A protein surface that mixes greasy side chains with charged and polar ones poses a double problem: a binder must cover the hydrophobic patches without stranding polar groups away from water. Here that surface belongs to a Ruminococcus protein annotated as PTS HPr component phosphorylation site, and the binder is a nanobody.

Target: MFSVPVSIKDKKEMIDMFETLAHFPDTVMMLRNGDNTVDAHSLMGFFTIDEKMPIELLLESEPDDNLKQAISKFAFVNA

Starting nanobody: EVQLVESGGGLVEAGGSLRLSCVASGLTSSILAMAWFRQVPGQEREFVSHIQVVGGRTYYADSVKGRFTISRDNAKNAMYLQMNELKPDDTAVYYCAALTELVKRFSDPENYGFWGQGTQVTVSS

The predicted pose of the binder on its target:
Amino acid sequence: MFSVPVSIKDKKEMIDMFETLAHFPDTVMMLRNGDNTVDAHSLMGFFTIDEKMPIELLLESEPDDNLKQAISKFAFVNA
Amino acid sequence: EVQLVESGGGLVEAGGSLRLSCVASGLTSSILAMAWFRQVPGQEREFVSHIQVVGGRTYYADSVKGRFTISRDNAKNAMYLQMNELKPDDTAVYYCAALTELVKRFSDPENYGFWGQGTQVTVSS
């Protein structure tokens, strides 16, 4: 299991993340938001995310270059 | 596979300004983010600023926030650090660094795979 902390500032960025991840429909991805874990491909699941709490993208394995590039704009939260 | 070259360092009086540049070459499509670190002899490299290639999100160390501005020109594969209100404590060798992997801590220099040779900034009082 590979975990990527993500930084989402508002609902607009949340939608951008959903649309970005939708380009990778065959990749199993989950979002963990406190005690809440949802399928990253589920729009209904995205509506349950509280962007004021930490968000983690969970992957089965390390992302390939295409996925890395796509999600990099949401990554890098720990400064 | 990625080469970084810094420029723009020099000697400046306290309260003055400098602009650092970093030009990336080689396999630049693999770069996810770029950063500035600085180092005083005998000390560990200190995080200064970070900019993401996609989305352009920026981060700053508390010690430079409000005085330094990082920016990037995608067409030139160039990154800049505008340093205003310089203080003697800003005296250091400034390094350009590039990230090609997703990491949890972008402020940790061990996570950066590619580095420039550094440019000296000296701030006199």

All structures and binding changes below are a computational model's predictions, not observations. Numbering is sequential along each chain, rather than by an antibody scheme. Substitutions are always in the nanobody, and each trial modifies the incumbent, the best design so far.

The nanobody's binding loops, CDR1 to CDR3, meet a target helix spanning Lys68 to Lys73, a tail running from Ala75 to Ala79, and a strand carrying Val4 and Pro5.

## Trial 1

We begin with p.Tyr59Phe + p.Leu99Phe + p.Lys104Asn. Tyr59 grazes target Phe76, Leu99 rests against that ring, and Lys104 lies on target Pro5. The substitutions are predicted to reduce affinity. No reliable bound arrangement emerges, so contacts cannot tell us which is responsible.

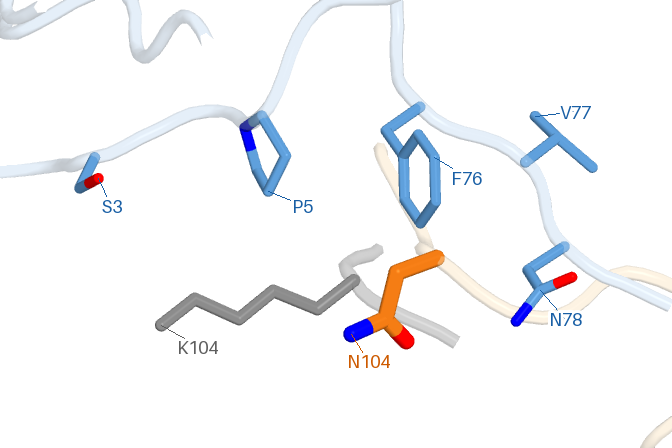
Close-up of p.Lys104Asn near target Pro5 and Val77, with the old side chain gray, the new one orange and target residues blue. In every panel, a dashed line is a polar contact in that particular model; a bond that most other predictions lack is treated as absent in the text.

## Trial 2

Next comes p.Gln52Asn + p.Lys104Pro + p.Arg105Tyr. Gln52 touches target Lys73 and Phe76 and hydrogen-bonds to the Ala75 backbone. Lys104 lies on target Pro5, while Arg105 only brushes target Asn78.

Introducing these is expected to raise binding, and the variant becomes the incumbent. Asn52 bonds to the backbone of target Ser72 and Lys73, Pro104 makes a backbone hydrogen bond with target Val77, and Tyr105 covers target Val77 to Ala79. Binder Arg57 loses one bond to target Ser7. A better grip on the tail may explain the gain, though the credit cannot be divided.

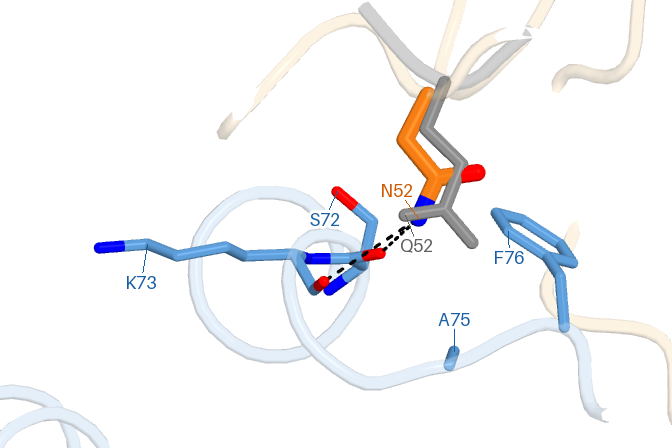
Close-up of p.Gln52Asn with target Ser72, Lys73, Ala75 and Phe76.

## Trial 3

Consider p.Leu32Thr + p.Asn52Tyr + p.Phe106Arg. Leu32 nestles among target Lys68, Gln69, Ser72 and Phe76. Asn52 bonds to the helix backbone, and Phe106 covers target Phe76 to Asn78. The thing to know is that this set greatly weakens the predicted interaction. Its placement is uncertain, but lost hydrophobic contact or crowding at position 52 could contribute.

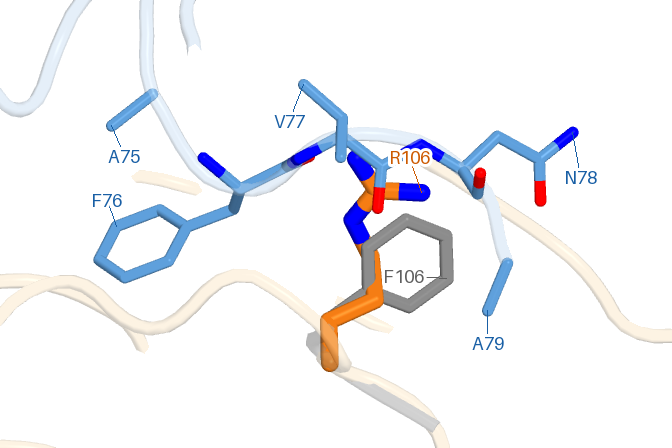
Close-up of p.Phe106Arg, overlaid on the incumbent's pose, beside target Phe76 to Asn78.

## Trial 4

In p.Val54Ala, the outgoing valine leans on target Lys73. The substitution is about neutral for predicted affinity and is not kept. Alanine still reaches that lysine, suggesting that valine's extra methyl groups add little.

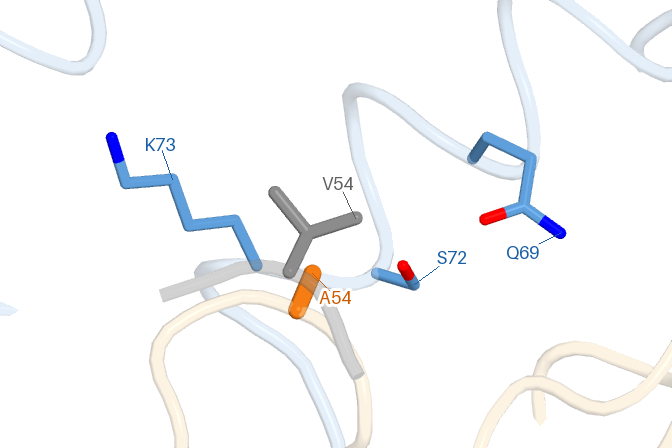
Close-up of p.Val54Ala with target Gln69, Ser72 and Lys73.

## Trial 5

Now take p.Ala33Pro + p.Tyr59Phe + p.Leu102Ile. Ala33 touches target Phe76, and Tyr59 hydrogen-bonds to that residue's backbone. Leu102 sits between target Val4 and helix residues Lys68, Ile71 and Ser72.

Introducing the three is expected to lower binding sharply, and the model cannot settle on a complex. Each is a suspect: proline constrains the backbone, phenylalanine lacks the hydroxyl, and isoleucine branches closer to the main chain.

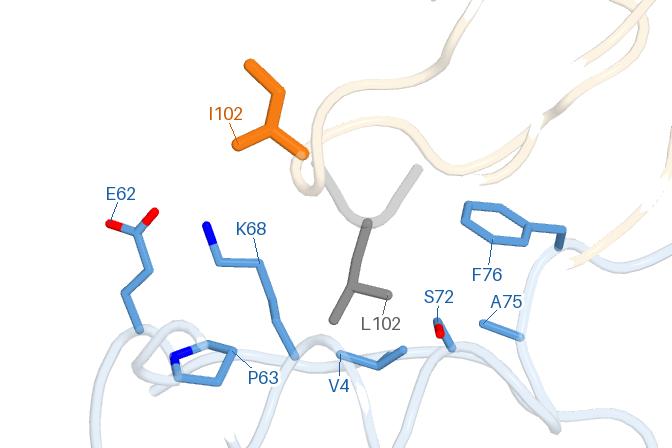
Close-up of p.Leu102Ile, overlaid on the incumbent's pose, near target Val4, Lys68 and Ser72.

## Trial 6

With p.Leu32Phe, a ring replaces the leucine lying between the target's helix and Phe76. What matters is that it greatly weakens the predicted interaction, leaving no trustworthy pose. Because it acts alone, we can infer that hydrophobicity is not enough here: leucine's size and shape probably matter.

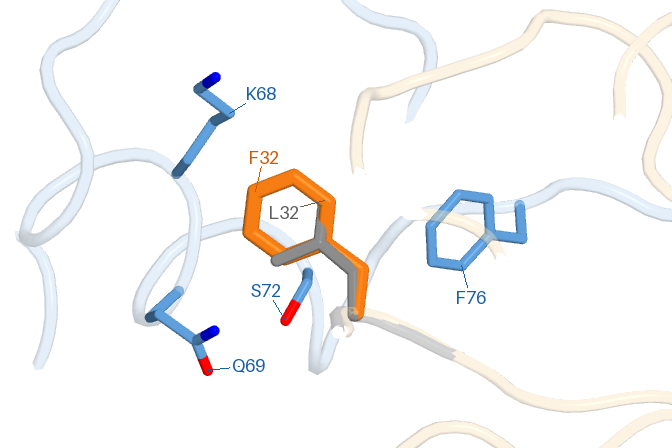
Close-up of p.Leu32Phe, overlaid on the incumbent's pose, with target Lys68, Gln69, Ser72 and Phe76.

## Trial 7

This trial combines p.Arg57Lys + p.Leu99Ile + p.Leu102Trp. Arg57 forms a salt bridge with target Glu13 and bonds to the Ser7 backbone. Leu99 meets target Phe76, and Leu102 spans strand and helix. The substitutions markedly reduce predicted affinity. No dependable complex results; tryptophan may be too bulky, but it is not tested alone.

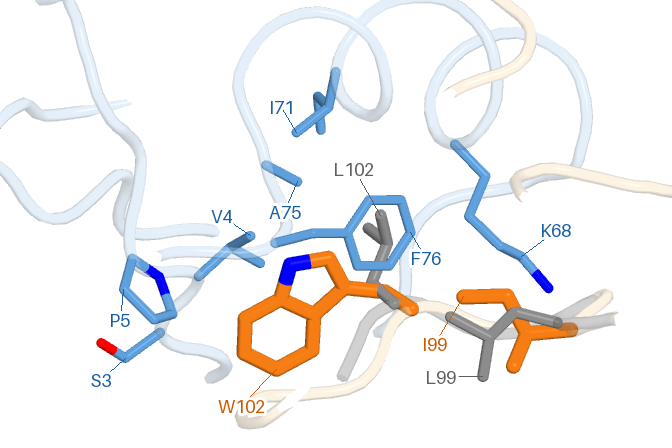
Close-up of p.Leu102Trp + p.Leu99Ile, overlaid on the incumbent's pose, near target Val4, Ile71 and Phe76.

## Trial 8

In p.Leu32Arg + p.Tyr59Trp + p.Phe106Tyr, all three outgoing residues contact target Phe76, with Leu32 also on the helix and Phe106 along the tail. Introducing them should, by the model, lower binding steeply. The pose is unresolved, though arginine near target Lys68 could bring both crowding and repulsion.

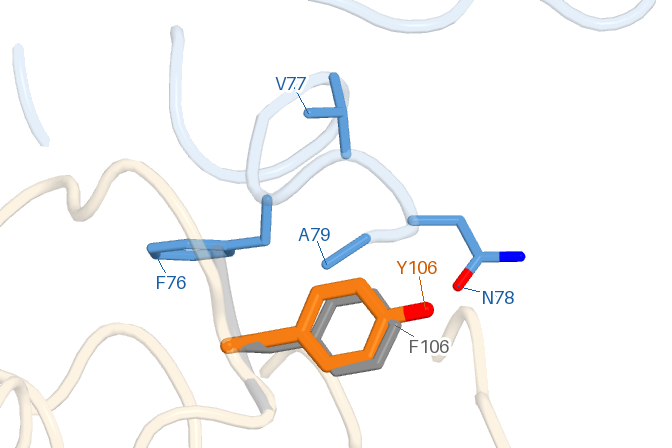
Close-up of p.Phe106Tyr, overlaid on the incumbent's pose, beside target Phe76 to Ala79.

## Trial 9

Two familiar substitutions return in p.Leu32Phe + p.Val54Ala + p.Pro104Gln. Leu32 and Val54 touch the target's helix, and Pro104 bonds to the backbone of target Val77. The point to note is that this weakens the predicted interaction, again without a credible pose. Phe32 is the likely cause, given trial 6, although nothing in the contacts explains why this drop is milder.

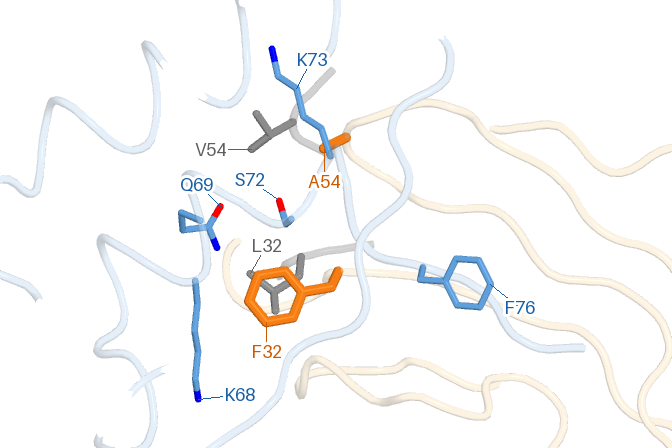
Close-up of p.Leu32Phe + p.Val54Ala with target Lys68, Ser72, Lys73 and Phe76.

## Trial 10

Next is p.Ser30Thr + p.Leu32Met + p.Val103Trp. Ser30 skims target Gln69, while Leu32 and Val103 both touch target Phe76. The substitutions strongly reduce predicted affinity. The model finds no convincing fit, perhaps because reshaping two neighbors of that ring disrupts its enclosure.

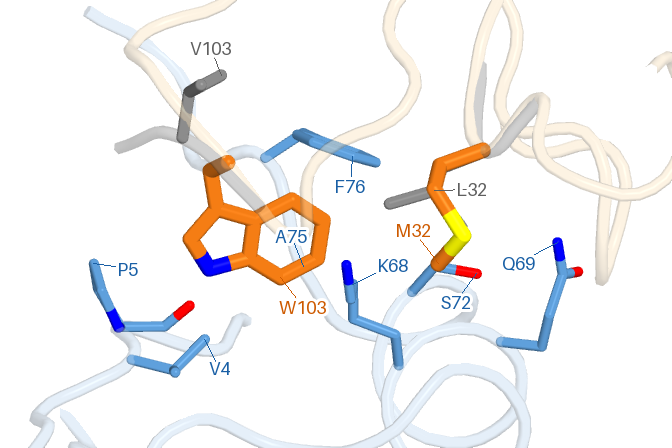
Close-up of p.Val103Trp + p.Leu32Met, overlaid on the incumbent's pose, near target Ser72 and Phe76.

## Trial 11

In p.Leu32His + p.Thr100Arg + p.Leu102Lys, both outgoing leucines press against target Lys68 and Ser72, and Thr100 only brushes that lysine. Introducing these is expected to lower binding greatly. No clear pose emerges, but adding positive charges beside a lysine while removing hydrophobic contacts is a plausible cause.

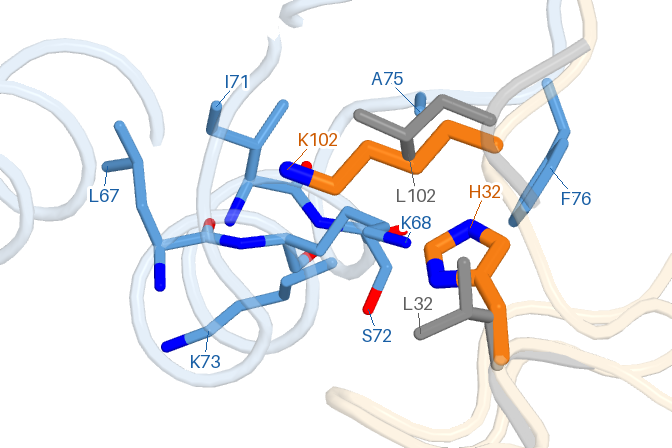
Close-up of p.Leu102Lys + p.Leu32His, overlaid on the incumbent's pose, near target Lys68, Ile71 and Ser72.

## Trial 12

The substitution p.Phe106Val removes a ring that covers target Phe76, Val77 and Asn78. The thing to know is that it leaves the predicted interaction essentially alone, so the incumbent stays. Valine gives up target Val77 but keeps the other two contacts, suggesting that the ring is dispensable.

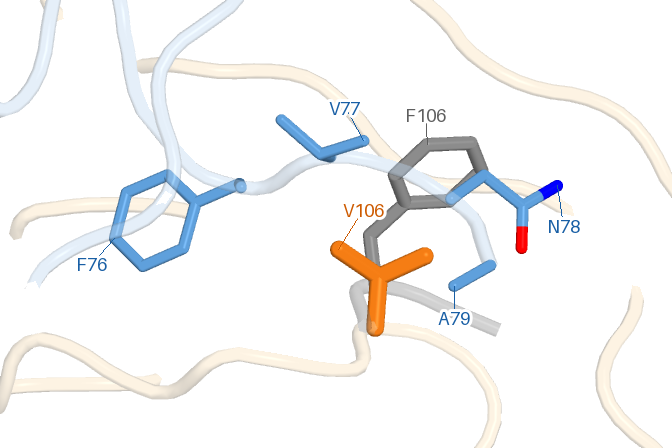
Close-up of p.Phe106Val with target Phe76 to Ala79.

## Trial 13

Consider p.Gly55Ser + p.Tyr59Leu + p.Thr100Ser. Gly55 and Thr100 make glancing contact with target Lys73 and Lys68 respectively, and Tyr59 bonds to the backbone of target Phe76. The substitutions enhance predicted affinity and are carried forward.

Ser55 now rests on target Lys73, while Leu59 and Ser100 touch the target only lightly. Binder Phe106 gains a backbone hydrogen bond with target Asn78, and binder Ser107 reaches target Ala79. These gains along the tail apparently outweigh the losses: Tyr59's bond, Asn52's contact with target Phe76, and Arg57's links to target Ser7 and Glu13.

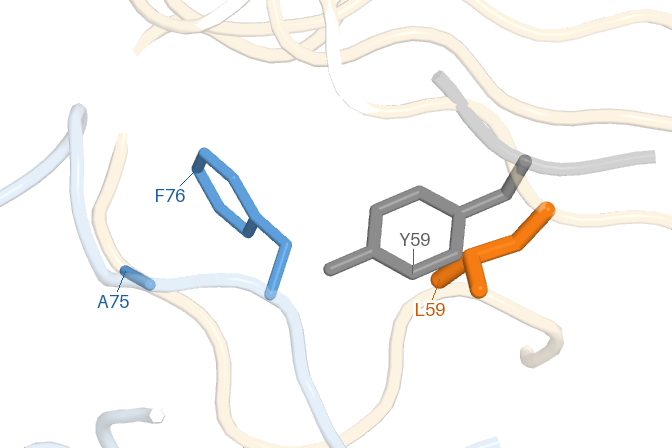
Close-up of p.Tyr59Leu with target Ala75 and Phe76.

## Trial 14

Now take p.Leu99Asp + p.Leu102Phe + p.Tyr105Thr. Leu99 meets target Phe76, Leu102 sits between strand and helix, and Tyr105 covers target Asn78 and Ala79. Introducing them is predicted to lower binding severely, with no reliable placement. Burying aspartate against a ring would be costly, though either partner substitution may also hurt.

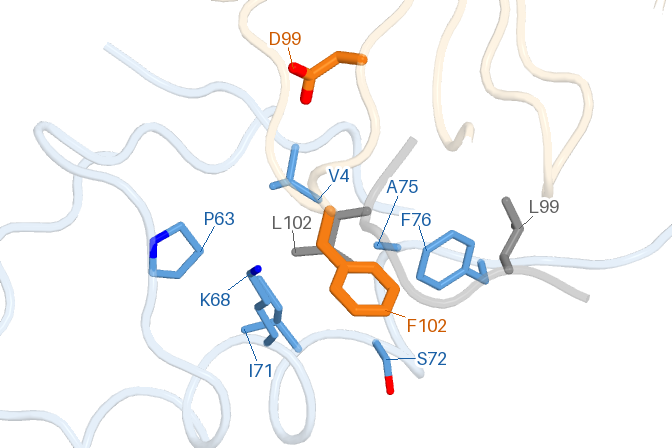
Close-up of p.Leu102Phe + p.Leu99Asp, overlaid on the incumbent's pose, near target Val4, Ile71 and Phe76.

## Trial 15

With p.Asp108Arg, the charge is reversed at a position lacking steady target contact. The lesson is that it leaves the predicted interaction much as it was, and it is not kept. Arginine likewise finds no lasting partner. Binder Pro104 gains contact with target Pro5 and binder Ser107 bonds to the target's Ala79 backbone, without evident benefit.

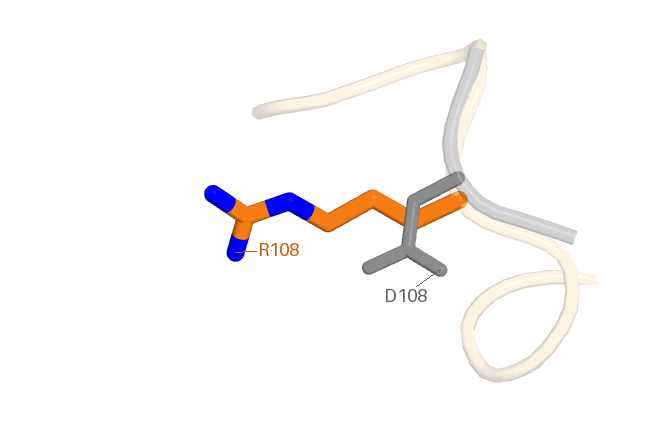
Close-up of p.Asp108Arg, with no target residue near enough to draw.

## Trial 16

We revisit p.Phe106Val in the current incumbent, where Phe106 covers target Phe76 to Ala79 and makes a backbone bond with Asn78. The substitution greatly enhances predicted affinity and is adopted.

Val106 keeps that bond and touches target Phe76 and Ala79. Binder Asn52 gains a bond to the backbone of target Ala75, and binder Pro104 meets target Pro5. Valine favors extended backbones and may suit the pairing with the tail that appeared in trial 13. That would explain why the same substitution made no predicted difference earlier.

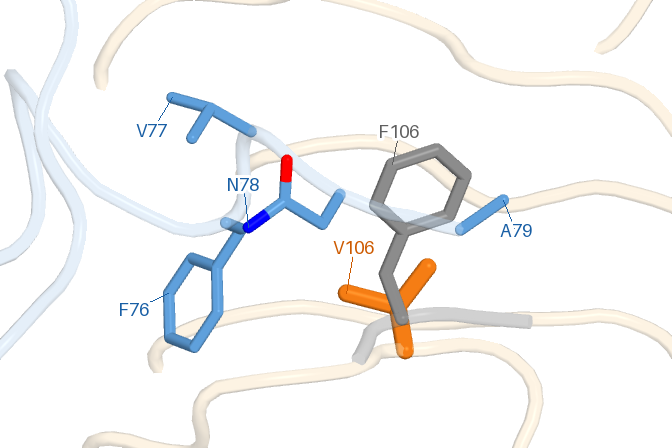
Close-up of p.Phe106Val beside target Phe76, Val77, Asn78 and Ala79.

## Trial 17

In p.Ser107Thr, a methyl group is added to a serine resting on target Ala79. Introducing it is expected to lower binding. Thr107 keeps the contact, but binder Val106 loses its own with that alanine, so the methyl may nudge the tail away.

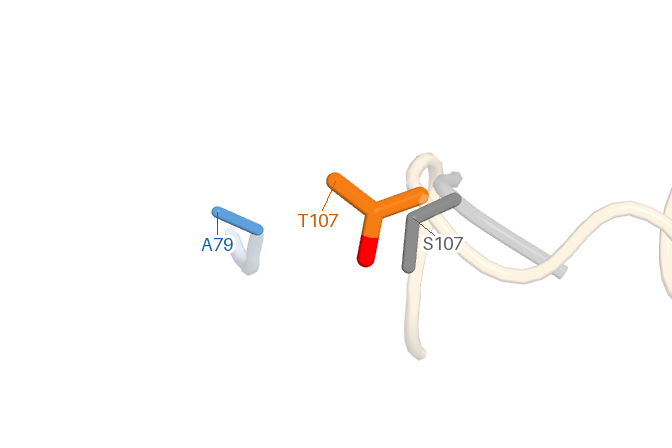
Close-up of p.Ser107Thr with target Ala79.

## What this target wants

The best design comes from trial 16 and is predicted to bind far better than the start, with a confidently modelled interface. It carries p.Gln52Asn + p.Gly55Ser + p.Tyr59Leu + p.Thr100Ser + p.Lys104Pro + p.Arg105Tyr + p.Phe106Val.

Final nanobody: EVQLVESGGGLVEAGGSLRLSCVASGLTSSILAMAWFRQVPGQEREFVSHINVVSGRTLYADSVKGRFTISRDNAKNAMYLQMNELKPDDTAVYYCAALSELVPYVSDPENYGFWGQGTQVTVSS

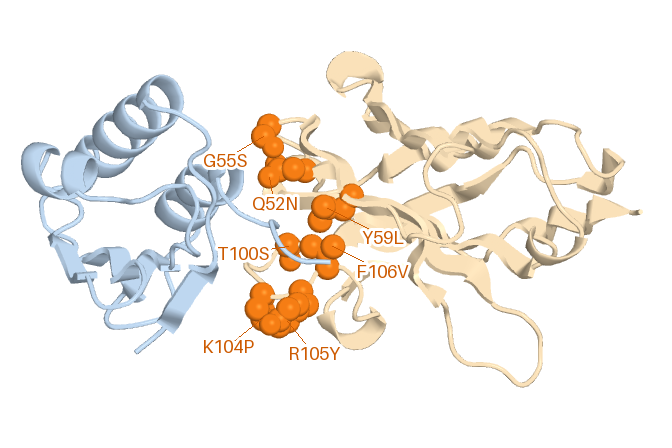
The final complex, with the target pale blue, the nanobody pale orange and side chains that differ from the start as orange spheres.

The predictions favor enclosing target Phe76 with mostly aliphatic side chains: binder Leu32, Ala33, Leu99, Val103 and Val106, joined by His50. Binder Leu102 fills the space between the target's strand and helix. Around this core, binder Asn52 bonds to target backbone, Val54 and Ser55 meet target Lys73, and Glu101 pairs with target Lys68. The salt bridge to target Glu13 appears expendable.

Along the target's tail, the predictions favor binder Pro104, Tyr105, Val106 and Ser107, with a backbone hydrogen bond from position 106 to target Asn78. Valine's advantage appears only in the design that already has this bond.

They disfavor phenylalanine at position 32 and threonine at 107. Every variant replacing binder Leu32, Leu99 or Leu102 loses predicted affinity, so bulk, charge and altered branching there are best avoided, although most of that evidence comes from combined substitutions.